Mutating a nanobody against a bacterial DUF3343 protein

The target was a bacterial DUF3343 domain-containing protein.

Target sequence: MTQYGVVLFYTTSSVMQAEKLLKTEGCSIKLVPTPRQFSSDCGIALRFDWDCREKIKLVLDDAKIEFDAVYFLDKQ

Starting nanobody, numbered sequentially along the chain: QVQLVESGGGLVQAGGSLRLSCAASGSTVSRFSIGWYRQAPGKQRELVAVIFLSGRAKYADSVEGRSTISSDNAKNTVYLQLSSLKPEDTAVYYCNAERPNPANPGGAEQYWGQGTQVTVSS

Here is the predicted structure of the unmutated complex.
Amino acid sequence: MTQYGVVLFYTTSSVMQAEKLLKTEGCSIKLVPTPRQFSSDCGIALRFDWDCREKIKLVLDDAKIEFDAVYFLDKQ
Amino acid sequence: QVQLVESGGGLVQAGGSLRLSCAASGSTVSRFSIGWYRQAPGKQRELVAVIFLSGRAKYADSVEGRSTISSDNAKNTVYLQLSSLKPEDTAVYYCNAERPNPANPGGAEQYWGQGTQVTVSS
């Protein structure tokens, strides 16, 4: 059973930049509306396989793309 | 079906070097992001190094400057060279192959090896 995580960003520009970079590296991600229970400055977020969270953070940190938070998604 | 087999672990003195190998079968390593993880007793598994599908390598802070991940596509094998080894590097090292799952967007197809023990003595 696939377990997902979501990474939230401060701006739409950051989400789009992150999505492009992660796809270029070959990471499995999907743009999704930010779940309402997670208040954030940006209405879109990136969903990913929870087991890939360290790789996701490594790519974003190395590229200096600031993200708000990473959350585990329970059965969405 | 992809299988990964790690080798090259062992006992080494602090300051020494080891080269870990991850031999793949069932598919080619170039079709995956290949990562090395490690888990020490009582600790969570942590990412050490990865070659992404793009071919770009990235490293965790704990090993940056002391490690090199590389691939030999002719041998279908990915290597992790560790140098300047410290007792804190003692762990079981696991190879991981991952790629996007086309049937499940945002999900990943993953394979894991059995692990190889690295023990660094002072």

All structures here were predicted, and each effect on binding was estimated from the modelled interface rather than measured.

The first mutant, F52Y+L53E, was far less likely to bind than the starting nanobody, by the model. In CDR2, Phe52 had rested against the target's Glu25, Cys27, Lys55 and Val59, while Leu53 made a backbone hydrogen bond with that same Glu25. The mutant could not be placed reliably. A hydroxyl in a partly greasy site or a new acid near the target's glutamate could each have been responsible.

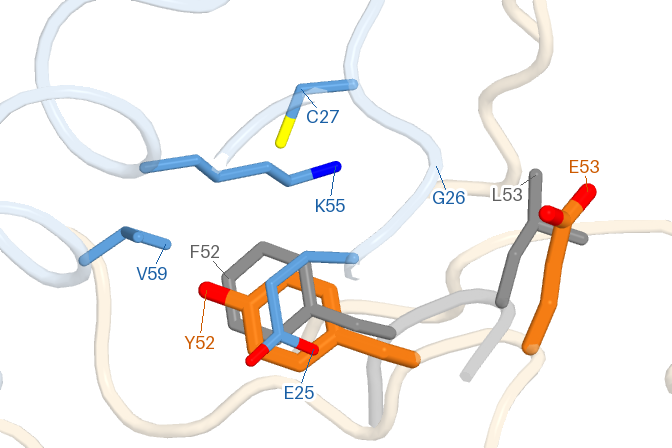
F52Y+L53E laid onto the earlier pose near target Glu25, Cys27, Lys55 and Val59, with old side chains gray, new ones orange and target residues blue. These views use one predicted model apiece and draw its polar contacts as dashes; the text follows the consensus of the predictions, so the two can differ.

With Q110K, computed binding went up. Gln110 in CDR3 had only grazed the target's Asp49 and Asp51, whereas lysine lay against them and formed salt bridges. The nanobody's Glu98 lost contact with target Cys52, but pairing a positive charge with this acidic patch apparently outweighed that. This mutant became the current lead.

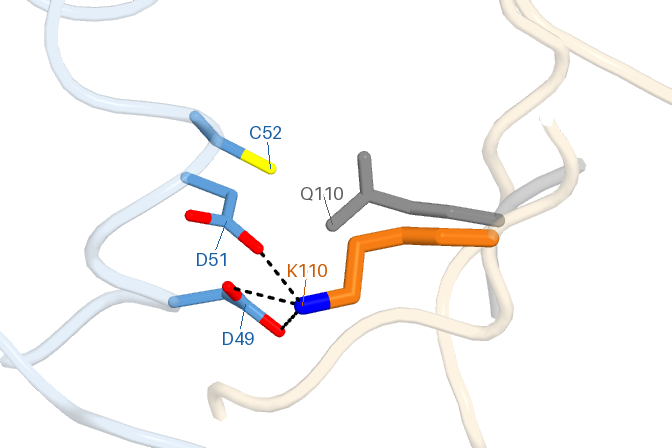
Q110K beside target Asp49, Asp51 and Cys52.

P100I+P105T sent computed binding sharply down. Within CDR3, Pro100 had touched target Ser28, and the backbone of Pro105 had hydrogen-bonded to target Arg47. No dependable pose emerged. Proline restricts the backbone, so replacing both may have loosened the loop, though the new side chains could also have fitted poorly.

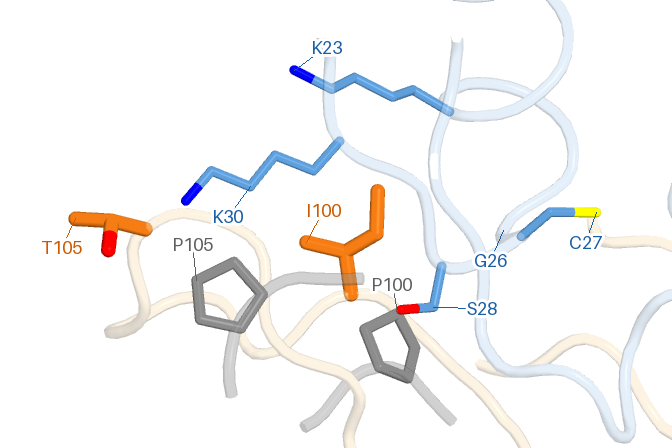
P100I+P105T near target Lys23, Gly26, Cys27, Ser28 and Lys30.

The model rated L53Y+S54D+A108R much less likely to bind than the current lead. The nanobody's Leu53 and Ser54 had hydrogen-bonded to target Glu25, and its Ala108 had sat against target Asp49. The mutant's position was too uncertain to read contacts from. Aspartate may have repelled the glutamate, or the larger tyrosine and arginine may have lacked room.

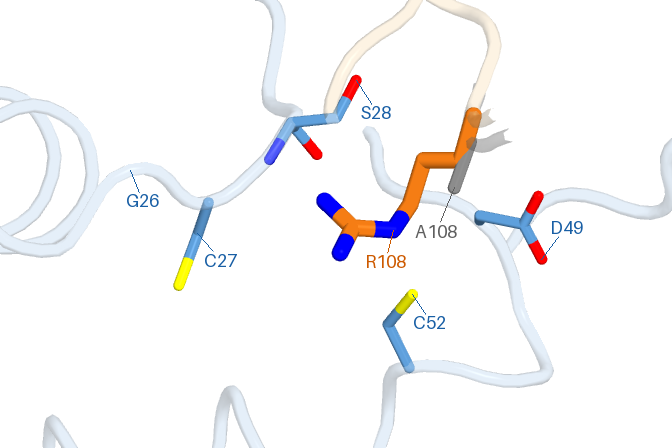
A108R laid onto the earlier pose, with target Gly26, Cys27, Ser28, Asp49 and Cys52.

S54T+E98G+G107V left computed binding about level. The nanobody shifted, giving up hydrogen bonds from position 54 to target Glu25 and from position 107 to target Ser28, along with the salt bridge from Glu98 to target Lys55. In exchange, Ser33 in CDR1 hydrogen-bonded to the target's Glu25. Gains and losses seemed to cancel, and the current lead stayed.

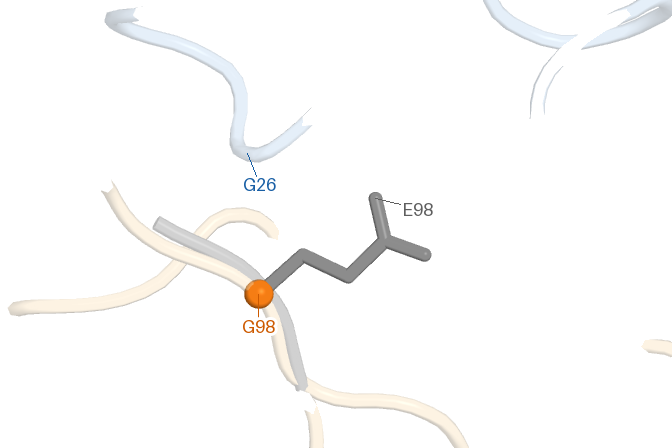
E98G near target Gly26, with the old binder laid onto the new pose.

For S33R+F52Y+K110Q, computed binding fell steeply, and the model found no convincing pose. The mutations removed the lysine that paired with target Asp49 and Asp51, and again added a hydroxyl to the ring at nanobody position 52. They also put a long, positive arginine where Ser33 had brushed the target's positive Lys55. Any of these could have hurt.

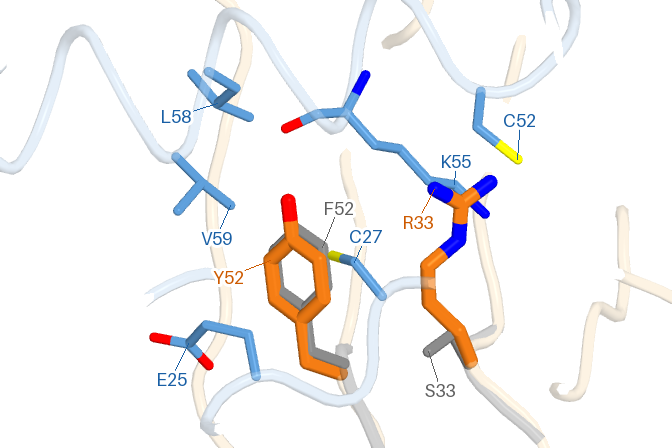
F52Y and S33R laid onto the earlier pose, with target Glu25, Cys27, Cys52, Lys55, Leu58 and Val59.

V50P+Y59M, both in CDR2, was less likely to bind, by the model. Pro50 kept valine's contact with target Lys55 and reached target Leu58, which Met59 only skimmed, as tyrosine had. The nanobody's Tyr37 and Asn96 lost hold of the target lysine, although its Ser33 gained a hydrogen bond there. Proline, which lacks a backbone NH, may have disturbed the surrounding strand.

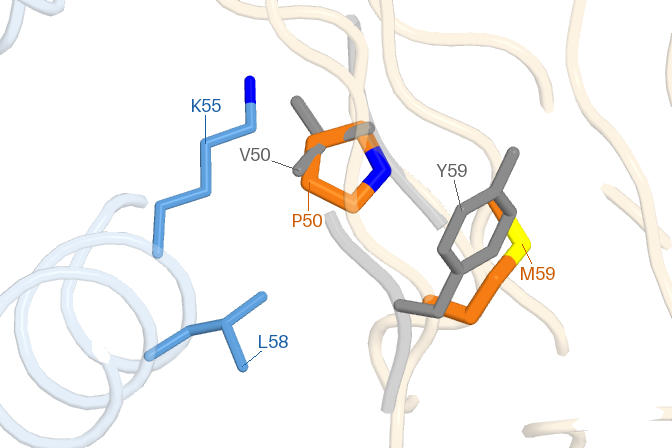
V50P+Y59M beside target Lys55 and Leu58.

Computed binding dropped a long way with S54T+K110N. Thr54 kept the hydrogen bond to target Glu25 and also touched target Thr24, but neighbouring Leu53 lost its backbone bond to the glutamate. Short, neutral Asn110 hardly reached target Asp49 and Asp51. The missing salt bridges were the likelier cause, since threonine had been tolerated in an earlier combination.

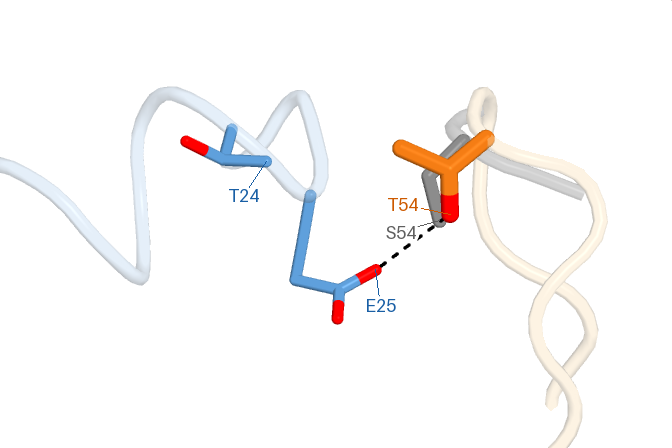
S54T beside target Thr24 and Glu25.

F52L+E98A+A103N was more likely to bind, by the model, and became the current lead. The nanobody settled into a different pose, with Leu52 against target Glu25 and Asp62. Ala98 gave up the salt bridge to target Lys55 and lay on target Gly26, while position 103 still made no lasting contact. The nanobody's Ser33 now engaged target Glu25 and Lys55, and framework Gln44 hydrogen-bonded to target Arg53. Smaller side chains at 52 and 98 may have allowed this seating, but neither was tested alone.

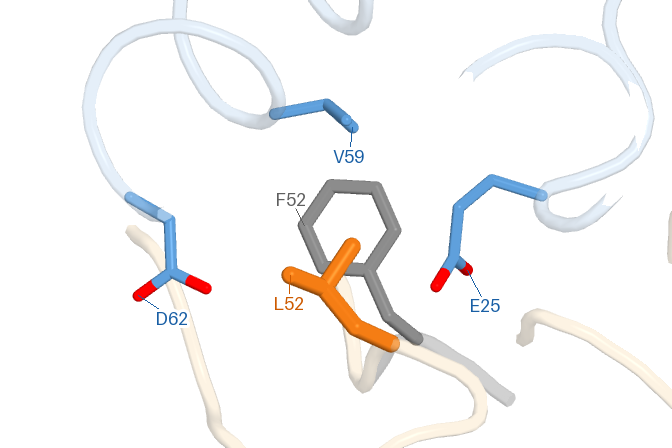
F52L with target Glu25, Val59 and Asp62, the old binder laid onto the new pose.

K110N on its own brought computed binding down. In the new pose Lys110 had formed a salt bridge with target Asp51, whereas asparagine merely brushed target Gly26. Framework Arg45 picked up the aspartate, but the nanobody's Leu47 lost its packing on target Lys55 and Leu58. This single mutation supported the value of lysine at 110.

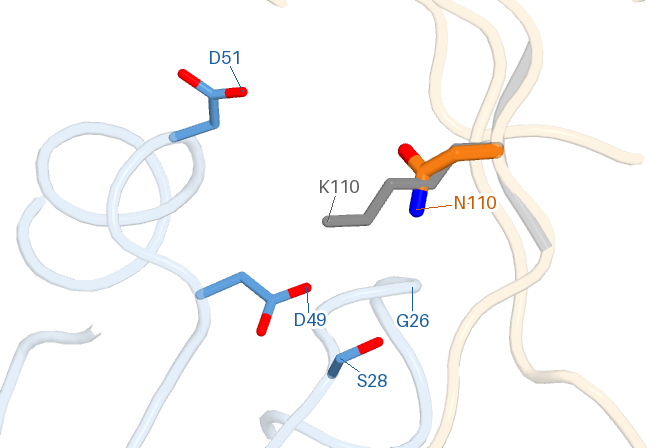
K110N with target Gly26, Ser28, Asp49 and Asp51.

L52I made little difference to computed binding. Isoleucine touched target Glu25 and Asp62 just as leucine had, suggesting that either medium-sized aliphatic side chain suited the site. Elsewhere, the nanobody's Gln44 gained a hydrogen bond to target Trp50 and its Lys58 lost a salt bridge to target Asp61. The current lead kept leucine.

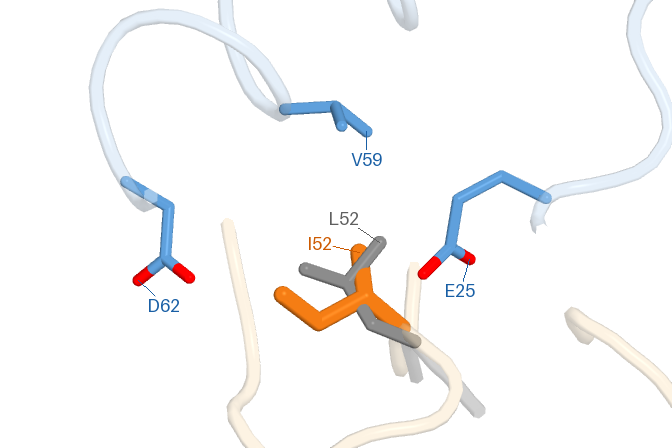
L52I beside target Glu25, Val59 and Asp62.

Computed binding rose with P100G+G107V. Pro100 had simply leaned on target Thr24, but Gly100 formed backbone-to-backbone hydrogen bonds with target Lys23 and Thr24, at the end of a helix. Glycine is flexible and has the NH that proline lacks, which plausibly allowed this approach. Val107, like the glycine before it, scarcely touched target Ser28. The contacts pointed to position 100 without isolating it, and both mutations passed into the current lead.

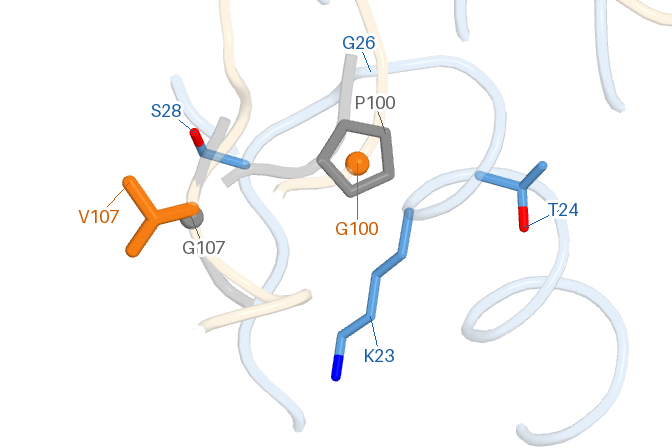
P100G+G107V with target Lys23, Thr24, Gly26 and Ser28.

By the model, L52W+A108T was far less likely to bind, and it had no reliable pose. The nanobody's Leu52 had fitted against target Glu25 and Asp62. Its Ala108 had nestled on the target's loop of Gly26, Cys27 and Ser28, with a backbone hydrogen bond to the serine. Bulky tryptophan or branched threonine may have crowded these close contacts.

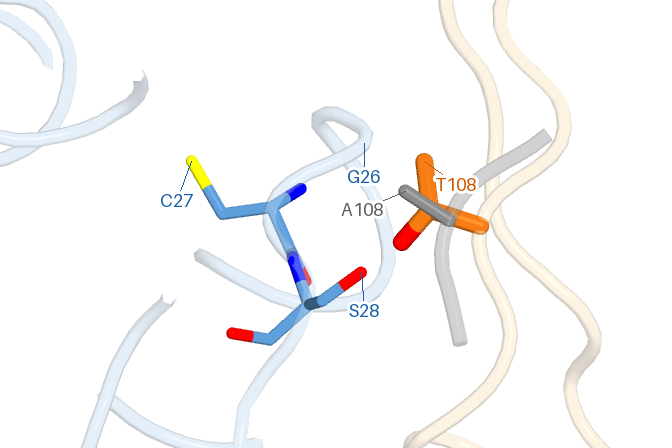
A108T laid onto the earlier pose, beside target Gly26, Cys27 and Ser28.

After G100A, computed binding was essentially unchanged. Alanine kept the backbone hydrogen bond to target Lys23 but not the one to Thr24, and the nanobody's Lys58 lost its salt bridge to target Asp62. A methyl group thus seemed tolerable, although these losses did not explain the level result. Glycine remained in the current lead.

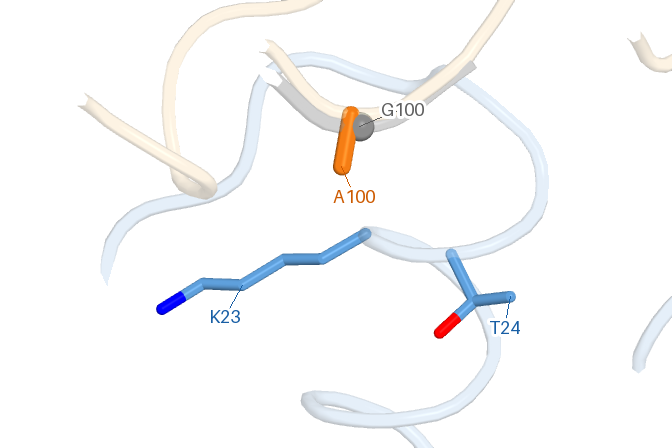
G100A beside target Lys23 and Thr24.

L52F+K58R+A98E caused a large fall in computed binding. Restoring the nanobody's Phe52 and Glu98 came with a shift in pose and the return of their old contacts with target Lys55. Arg58 kept the salt bridge to target Asp62 but no longer packed on target Leu58. Hydrogen bonds from the nanobody's Ser33 to target Glu25, and from its Gln44 and Arg45 to target Arg53, disappeared. Regaining a salt bridge apparently did not make up for leaving the newer seating.

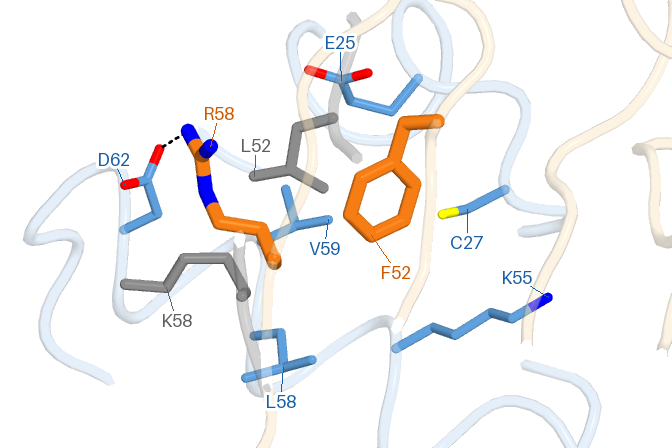
L52F and K58R with target Glu25, Cys27, Lys55, Leu58, Val59 and Asp62.

S33R+G100S+A108M came out much less likely to bind, by the model, with no trustworthy placement. The nanobody's Ser33 had hydrogen-bonded to target Glu25 and Lys55, its Gly100 to target Lys23 and Thr24, and its Ala108 to target Ser28. Each mutation enlarged a small residue lying close to the target, so crowding was plausible, though no single site could be blamed.

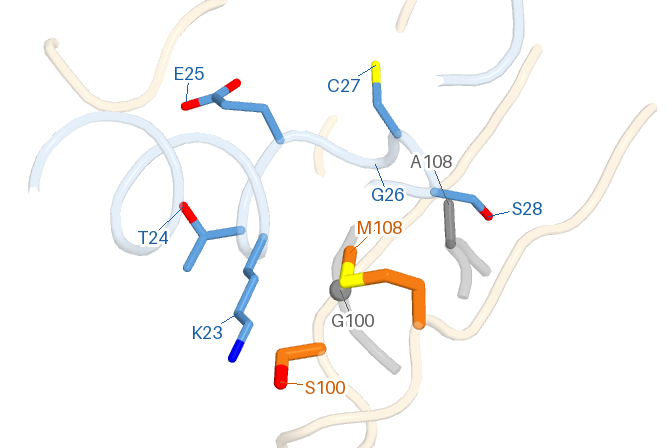
A108M and G100S laid onto the earlier pose, along the target stretch from Lys23 to Ser28.

The best design overall carried F52L+E98A+P100G+A103N+G107V+Q110K. It had a confidently predicted interface and was far more likely to bind than the starting nanobody, by the model.

Final sequence: QVQLVESGGGLVQAGGSLRLSCAASGSTVSRFSIGWYRQAPGKQRELVAVILLSGRAKYADSVEGRSTISSDNAKNTVYLQLSSLKPEDTAVYYCNAARGNPNNPGVAEKYWGQGTQVTVSS

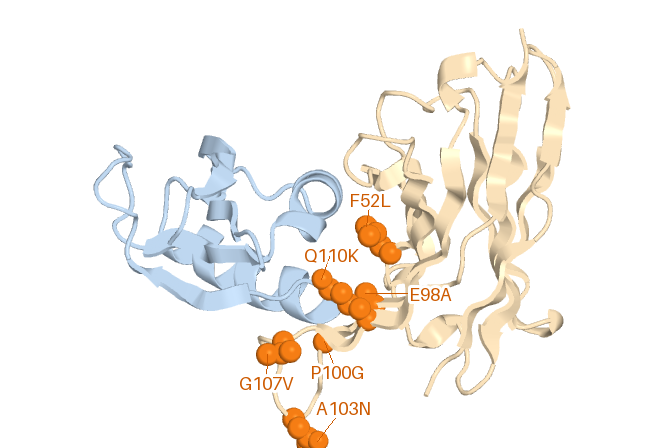
The final complex, with the target pale blue, the nanobody pale orange and side chains that differ from the start as orange spheres.

Against this target, the predictions favored a CDR3 lying close along target residues 23 to 29. That went with glycine or alanine at nanobody position 100, alanine at 98 and 108, and a backbone hydrogen bond from the nanobody's Gly106 to target Ile29. The clearest side-chain preference was lysine at 110, facing target Asp51. Asn103 and Val107 had no demonstrated role of their own.

Around the target's Glu25, Lys55 and Asp62, the model favored a small hydrogen-bonding Ser33, leucine or isoleucine at 52, and positive Arg56 and Lys58 paired with the aspartate. The framework also carried part of the interface, with Gln44 and Arg45 bonding to target Arg53, and Leu47 packing on target Glu54, Lys55 and Leu58.

The predictions argued most directly against removing the charge at nanobody position 110. They also disfavored tyrosine or tryptophan at 52, arginine at 33, anything tried in place of alanine at 108, and acids at 53 or 54 near target Glu25, although those mutations were only seen in combination with others.